# Fitting a minibinder to a DUF3224 protein

How does a small protein grip a surface that mixes aromatic rings, charged groups and exposed backbone? Burying a nonpolar group is generally favorable, but a polar group taken out of water needs a replacement partner. That is the problem posed by the strands and loops of our target, a DUF3224 domain-containing protein from Streptomycetaceae.

Target sequence: MPECTDGSFTCKDWQESVVAGEEGGARLARATVINAFTGVITAAETACTYSISYAADGTGAFSGFERCEGTVDGREGTFVLREWGTFDTTGTVHCSLEVLPGSAGGGLAGLRGTGAYTASPGETSISYTFDGSFAAG

Starting minibinder, 79 residues: MSVDLAQDRMLRFVRKYMPEFYRKLRRLVRAYRRNPGDKGIAEALIEHIEEIEAAMNFGPFSFAFFFFASRIKYVARRQ

Here is the predicted structure of the unmutated complex.
Amino acid sequence: MPECTDGSFTCKDWQESVVAGEEGGARLARATVINAFTGVITAAETACTYSISYAADGTGAFSGFERCEGTVDGREGTFVLREWGTFDTTGTVHCSLEVLPGSAGGGLAGLRGTGAYTASPGETSISYTFDGSFAAG
Amino acid sequence: MSVDLAQDRMLRFVRKYMPEFYRKLRRLVRAYRRNPGDKGIAEALIEHIEEIEAAMNFGPFSFAFFFFASRIKYVARRQ
């Protein structure tokens, strides 16, 4: 059982493109981003991808996957986070996280867990929570 | 969202979070509003927005900015 449920992450290299819909308005988009996690999850350069739906007013929702290679509770391995959330026109983001079942490998085999973050404009480091455990076998 | 509202929101965002880009952005938005048909002004505005996008490489904060920027560039390119 992890003793810590908190951490932070930073982002770099956000890239986004339109998939369908009105450029400059309501549309579907895709993004990739590289994150660095510290705290309960330690992963130096993740690979994250999002599918994004923008409403006409600039609010919207997203979901995606983030492949992490690193350490949880002293164990080293790989896993994928499934992520989903919303954003508003002020820049506030709410995101839920969960370990994608069956994705964990190496020393992290059997890892499961959920977490969340709320990110506000102006934050260079985003705080998150993650409550994880290891299933038998 | 109207292009004027997108410009206003982008200016407020940049003033607060990336102030080193603010004065040039404000100048270019004002010039564009005065003469939106001027292709040189539109191109300069697009270039500065893209400079800001390249410097603003932050994950969750990008949704709002990319929405404003996309609207502004889309309208400016149609001149």

Every structure and outcome here is a computed view of the interface, with no laboratory measurement behind it. Each candidate makes one substitution in the incumbent, the best binder so far, and is compared with it.

## 1. Pro60 to Phe

Problem: Binder Pro60, in a loop, rests against target Val93, Tyr117 and Ala119. What would you expect from Phe here?

Solution: Expect roughly unchanged binding. Phe60 meets target Gly122 instead, and neighboring contacts rearrange, suggesting an adaptable loop. Pro60 stays.

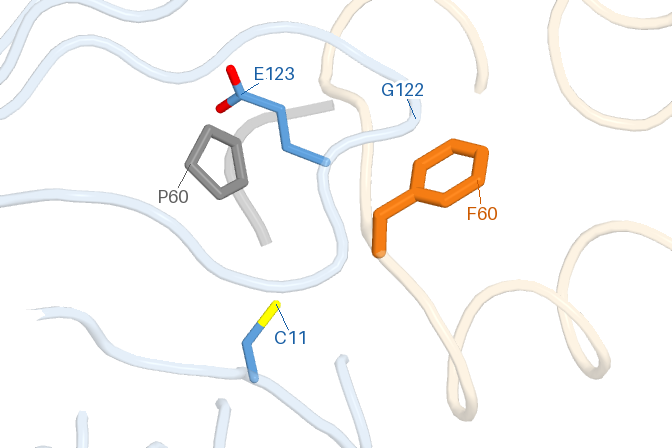
Pro60 to Phe, old binder overlaid on the new pose, with the old side chain gray, the new orange, and target Cys11, Gly122 and Glu123 blue. Only one of the repeated predictions is pictured each time, with dashes for its possible hydrogen bonds; some don't hold up in repeat predictions, and the text doesn't count them.

## 2. Phe67 to Val

Problem: Phe67, on the binder's fourth helix, lies against target Gly25, Tyr54, Asp57 and Gly58. Would you keep a Val variant or drop it?

Solution: Drop it; predicted binding suffers. No reliable pose emerges, but short, branched Val probably cannot cover the surface that the ring does.

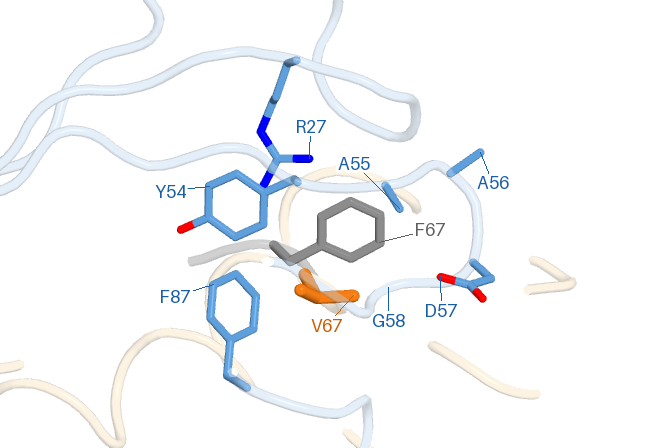
Phe67 to Val, with target Tyr54, Asp57 and Gly58.

## 3. Ser70 to His

Problem: Binder Ser70, on the same helix, hydrogen-bonds to the backbone of target Gly24. Should we expect His to boost binding?

Solution: No, expect a decline. The binder's placement becomes uncertain, so we can only infer that an imidazole is too bulky beside this target loop.

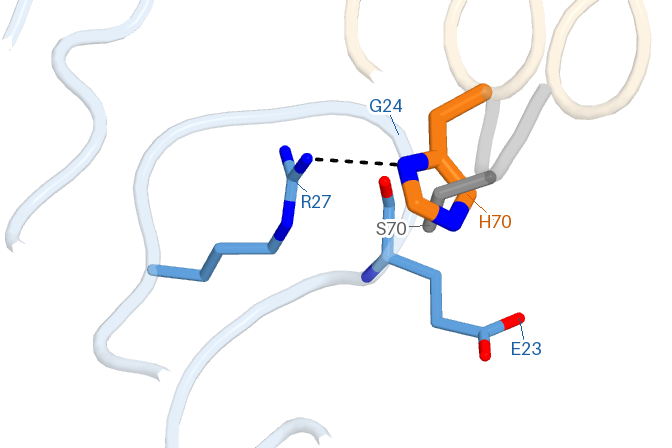
Ser70 to His, with target Glu23, Gly24 and Arg27.

## 4. Asn57 to Glu

Problem: Binder loop residue Asn57 only grazes target Cys11. What would you expect from Glu?

Solution: Expect much the same binding. Glu57 also just brushes Cys11, so its charge probably stays in water. The incumbent stands.

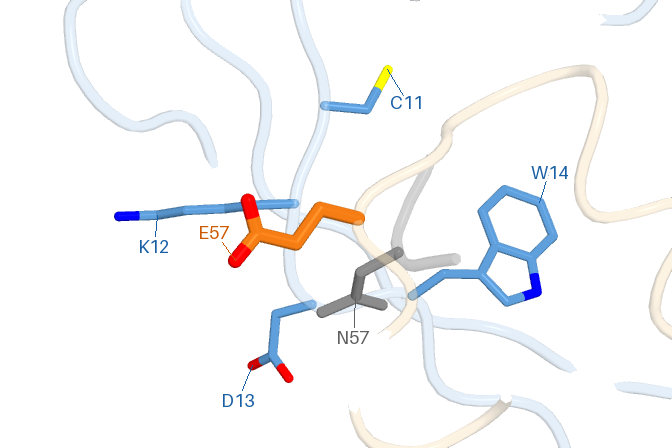
Asn57 to Glu, with target Cys11, Lys12, Asp13 and Trp14.

## 5. Phe13 to Tyr

Problem: Phe13, on the binder's first helix, scarcely reaches target Pro121. Would you keep Tyr here?

Solution: Either way; predicted binding hardly shifts. Tyr13 sits more fully against Pro121, apparently to little advantage, and Phe13 remains.

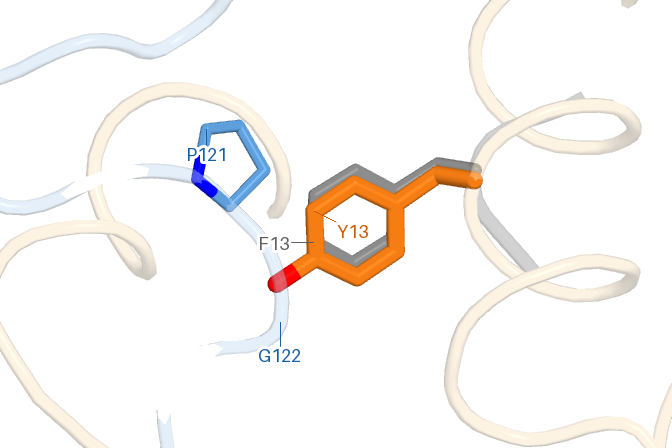
Phe13 to Tyr, with target Pro121 and Gly122.

## 6. Phe63 to Asn

Problem: Phe63, on the binder's fourth helix, nestles among target Trp14, Ile52, Phe62, Phe87 and Val93. Should we expect a boost from Asn?

Solution: No, expect a steep decline. There is no trustworthy pose to inspect, but a small polar amide would likely leave this hydrophobic pocket underfilled and find few hydrogen-bond partners.

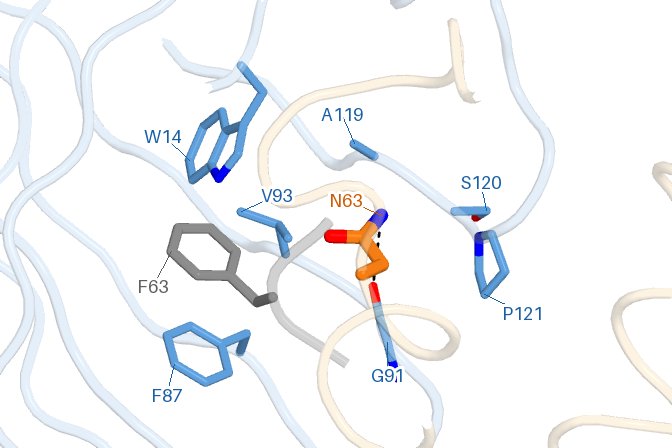
Phe63 to Asn, with target Trp14, Phe87 and Val93.

## 7. Asn57 to Pro

Problem: Binder Asn57 has only its glancing contact with target Cys11. What happens if Pro constrains the loop here?

Solution: Expect roughly unchanged binding. Pro57 skims target Thr124 instead. As with Glu, the position seems too peripheral to matter much, and Asn57 stays.

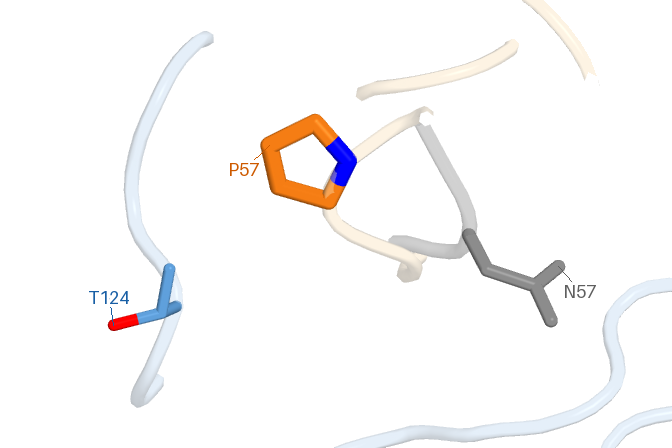
Asn57 to Pro, old binder overlaid on the new pose, with target Thr124.

## 8. Phe66 to Arg

Problem: Phe66, on the binder's fourth helix, touches target Trp14 and Glu16. Would you keep or drop an Arg variant?

Solution: Keep it; predicted binding improves, and this candidate becomes the incumbent. Arg66 still lies against Trp14, while binder Pro60 gains contact with target Cys11. A positive side chain may suit an indole ring with an acid nearby, although no salt bridge to Glu16 is modelled.

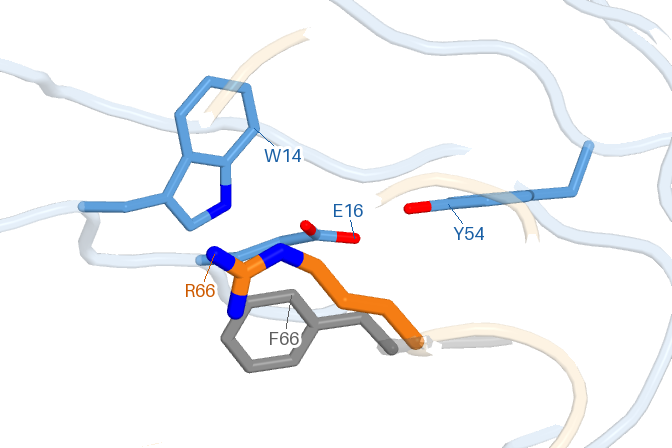
Phe66 to Arg, with target Trp14, Glu16 and Tyr54.

## 9. Phe67 to Trp

Problem: Binder Phe67 now covers target Gly25, Tyr54, Ala56, Asp57 and Gly58. Should we expect Trp to boost binding?

Solution: No, a decline is predicted. Trp67 retains most of these contacts, loses Asp57 and hydrogen-bonds to the backbone of target Ala55. The contacts do not readily explain the decline; perhaps the larger ring fits awkwardly.

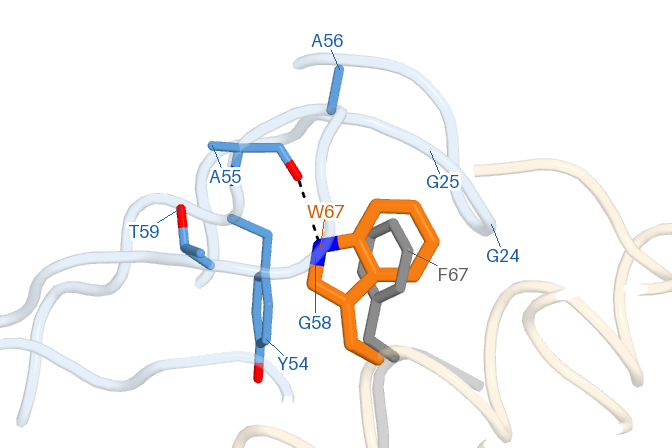
Phe67 to Trp, with target Gly25, Tyr54, Ala55 and Gly58.

## 10. Pro60 to Val

Problem: In the incumbent, binder Pro60 touches target Cys11, Val93 and Tyr117. What would you expect from Val?

Solution: Expect little change in binding. Like Phe before it, Val60 shifts to target Gly122, suggesting that proline's particular contacts are dispensable. The incumbent stands.

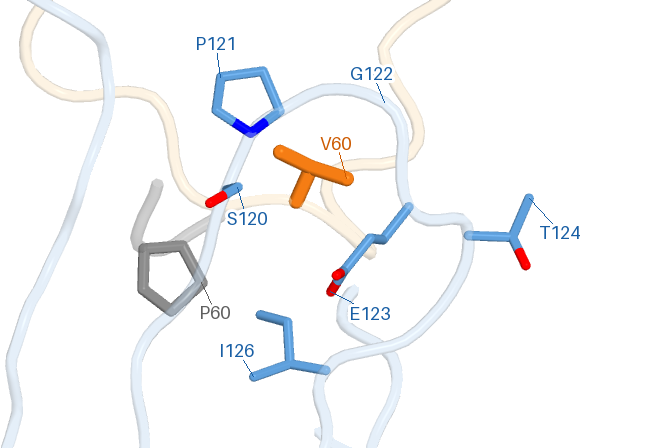
Pro60 to Val, old binder overlaid on the new pose, with target Pro121, Gly122 and Ile126.

## 11. Phe63 to Tyr

Problem: Binder Phe63 is surrounded by target Trp14, Ile52, Tyr54, Phe62, Phe87 and Val93. Would you keep Tyr in its place?

Solution: Drop it; modelled binding suffers. Tyr63 touches the same residues, but its hydroxyl makes no hydrogen bond to the target. As with Asn, the likely cost is a polar group in a nonpolar pocket.

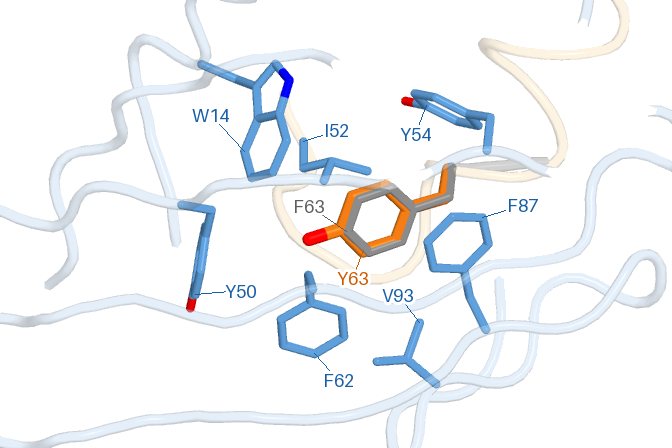
Phe63 to Tyr, with target Trp14, Ile52, Phe62 and Phe87.

## 12. Met1 to Ile

Problem: Met1, at the binder's amino terminus, lightly brushes target Ala56 and Asp57. Should we expect a boost from Ile?

Solution: No, expect weaker binding. Ile1 grazes only Ala56. Elsewhere, binder Pro60 loses target Cys11, and binder Phe61 loses target Ser120 and Pro121. The binder may shift, but the faint local contacts leave the cause unclear.

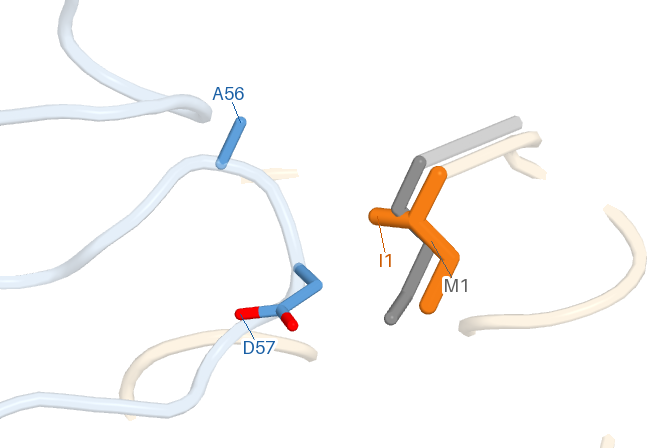
Met1 to Ile, with target Ala56 and Asp57.

## 13. Phe67 to Gln

Problem: Binder Phe67 spans target Gly25, Tyr54 and Ala56 through Gly58. What would you expect from Gln?

Solution: Expect weaker binding, most likely. Gln67 hydrogen-bonds to target Arg27 and the Ala55 backbone, but retains packing only with Tyr54 and Gly58. The new bonds apparently cannot repay the loss of a broad, flat ring.

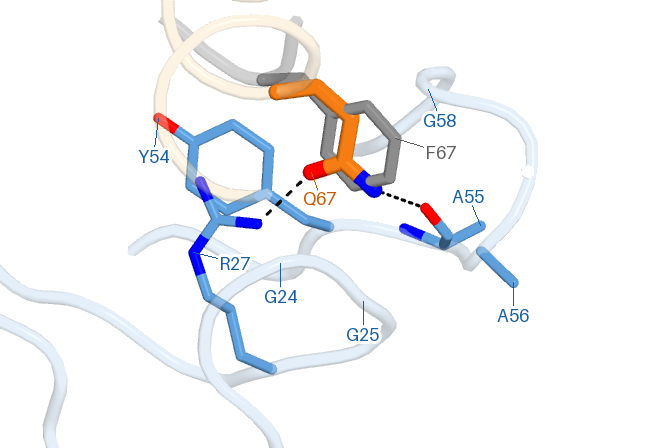
Phe67 to Gln, with target Arg27, Tyr54, Ala55 and Gly58.

## 14. Phe67 to Leu

Problem: Consider binder Phe67 on that same patch around target Tyr54. Would you keep or drop a Leu variant?

Solution: Drop it; predicted binding suffers badly, and no dependable pose emerges. Taken with Val, Trp and Gln, this suggests that the patch needs the size and flatness of a phenyl ring as well as its hydrophobicity.

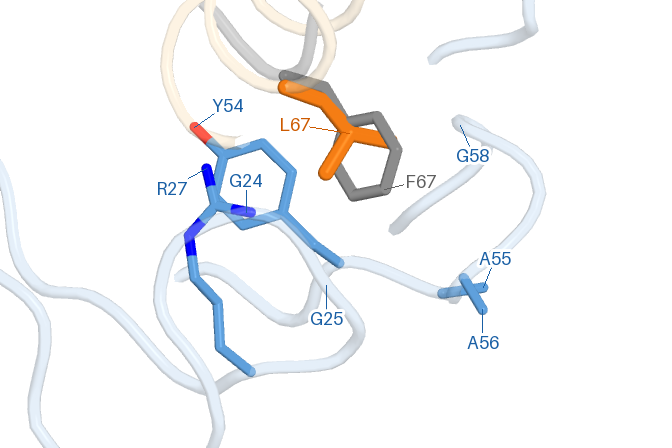
Phe67 to Leu, with target Gly25, Tyr54 and Gly58.

## 15. Phe61 to His

Problem: Binder loop residue Phe61 leans on target Ala119, Ser120, Pro121, Glu123 and Ile126. Should we expect His to boost binding?

Solution: No, expect no real change. His61 retains Ala119 and Ile126 and hydrogen-bonds to the Glu123 backbone, perhaps offsetting its reduced packing. This substitution is not carried forward.

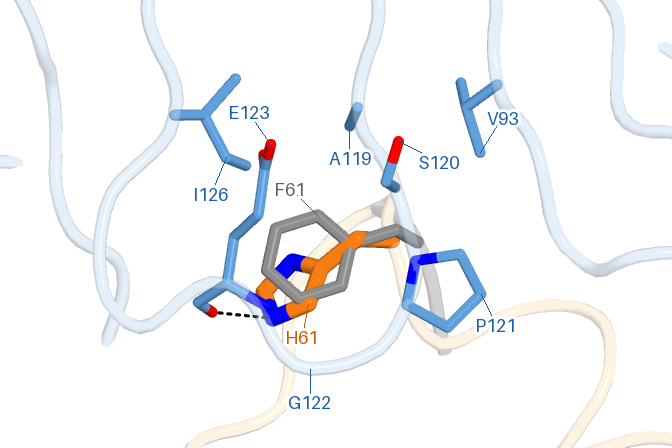
Phe61 to His, with target Ala119, Glu123 and Ile126.

## 16. Phe61 to Gln

Problem: Binder Phe61 still lies along target Ala119 through Pro121, Glu123 and Ile126. What would you expect from Gln?

Solution: Expect much stronger binding; this candidate becomes the incumbent. Gln61 touches Ile126 and hydrogen-bonds to the Glu123 backbone, while binder Pro60 trades target Cys11 for Tyr50. His reaches that backbone too, so the bond alone cannot explain the gain. A flexible amide may make it with better geometry or less crowding.

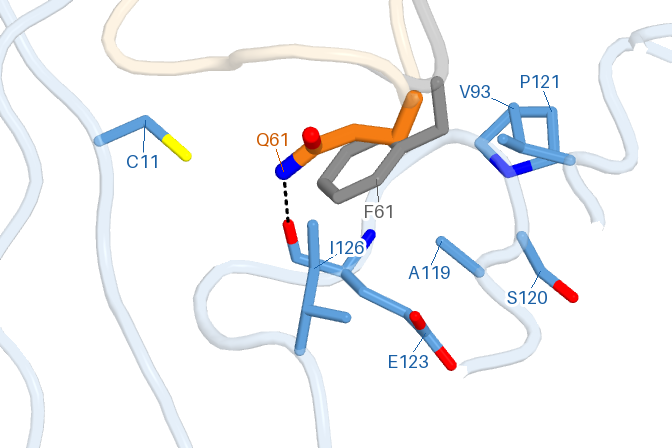
Phe61 to Gln, with target Pro121, Glu123 and Ile126.

## 17. Phe58 to Pro

Problem: Binder loop residue Phe58 rests on target Gly122. Would you keep or drop a Pro variant?

Solution: Keep it; predicted binding improves, giving a new incumbent. Pro58 meets target Cys11 and Lys12. Binder Phe13 gains target Thr90 and Gly91, and binder Asn57 bonds to the target's Pro121 backbone, although binder Ser70 loses its bond to target Gly24. Proline may favor a loop shape that reseats the binder.

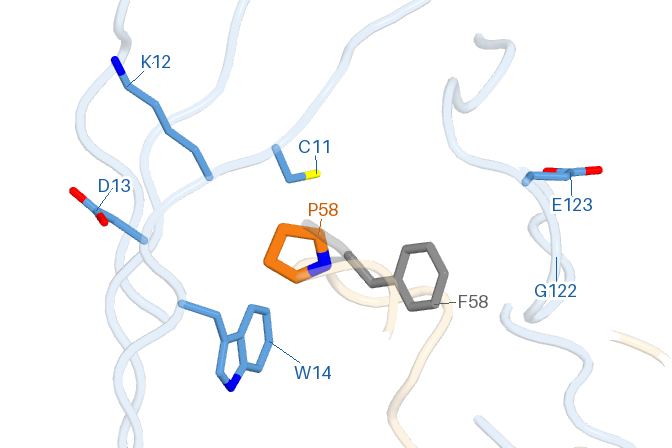
Phe58 to Pro, with target Cys11, Lys12 and Gly122.

## What this target wants

The best design carries Phe66 to Arg, Phe61 to Gln and Phe58 to Pro. It is predicted to bind far better than the start, with a confidently modelled interface.

Final sequence: MSVDLAQDRMLRFVRKYMPEFYRKLRRLVRAYRRNPGDKGIAEALIEHIEEIEAAMNPGPQSFAFRFFASRIKYVARRQ

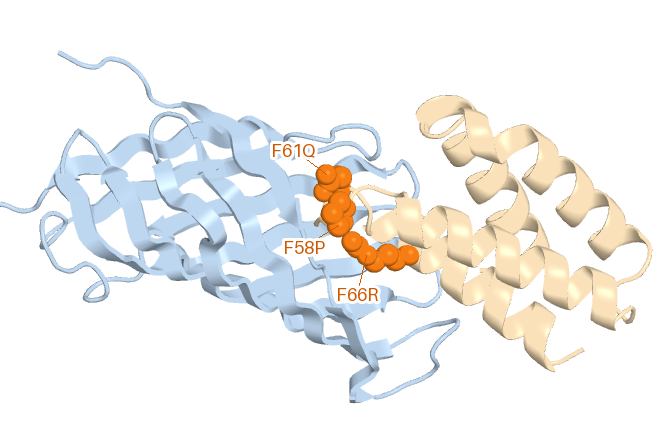
The final complex, target pale blue and binder pale orange, with side chains that differ from the start as orange spheres.

The predictions favor Phe at binder positions 63 and 67, one filling the hydrophobic pocket beside target Trp14, the other covering target Tyr54 and nearby glycines. Around these anchors, they favor binder Arg66 against target Trp14, Gln61 offering an amide to the target's Glu123 backbone, and Pro58 beside target Cys11 and Lys12. Binder positions 13, 57 and 60 tolerate the substitutions tried.

They disfavor polar groups at binder position 63, aliphatic, polar or larger replacements at 67, His in place of the small Ser70, and Ile in place of Met1. On this surface, an added hydrogen bond appears to help only when the side chain making it also fits.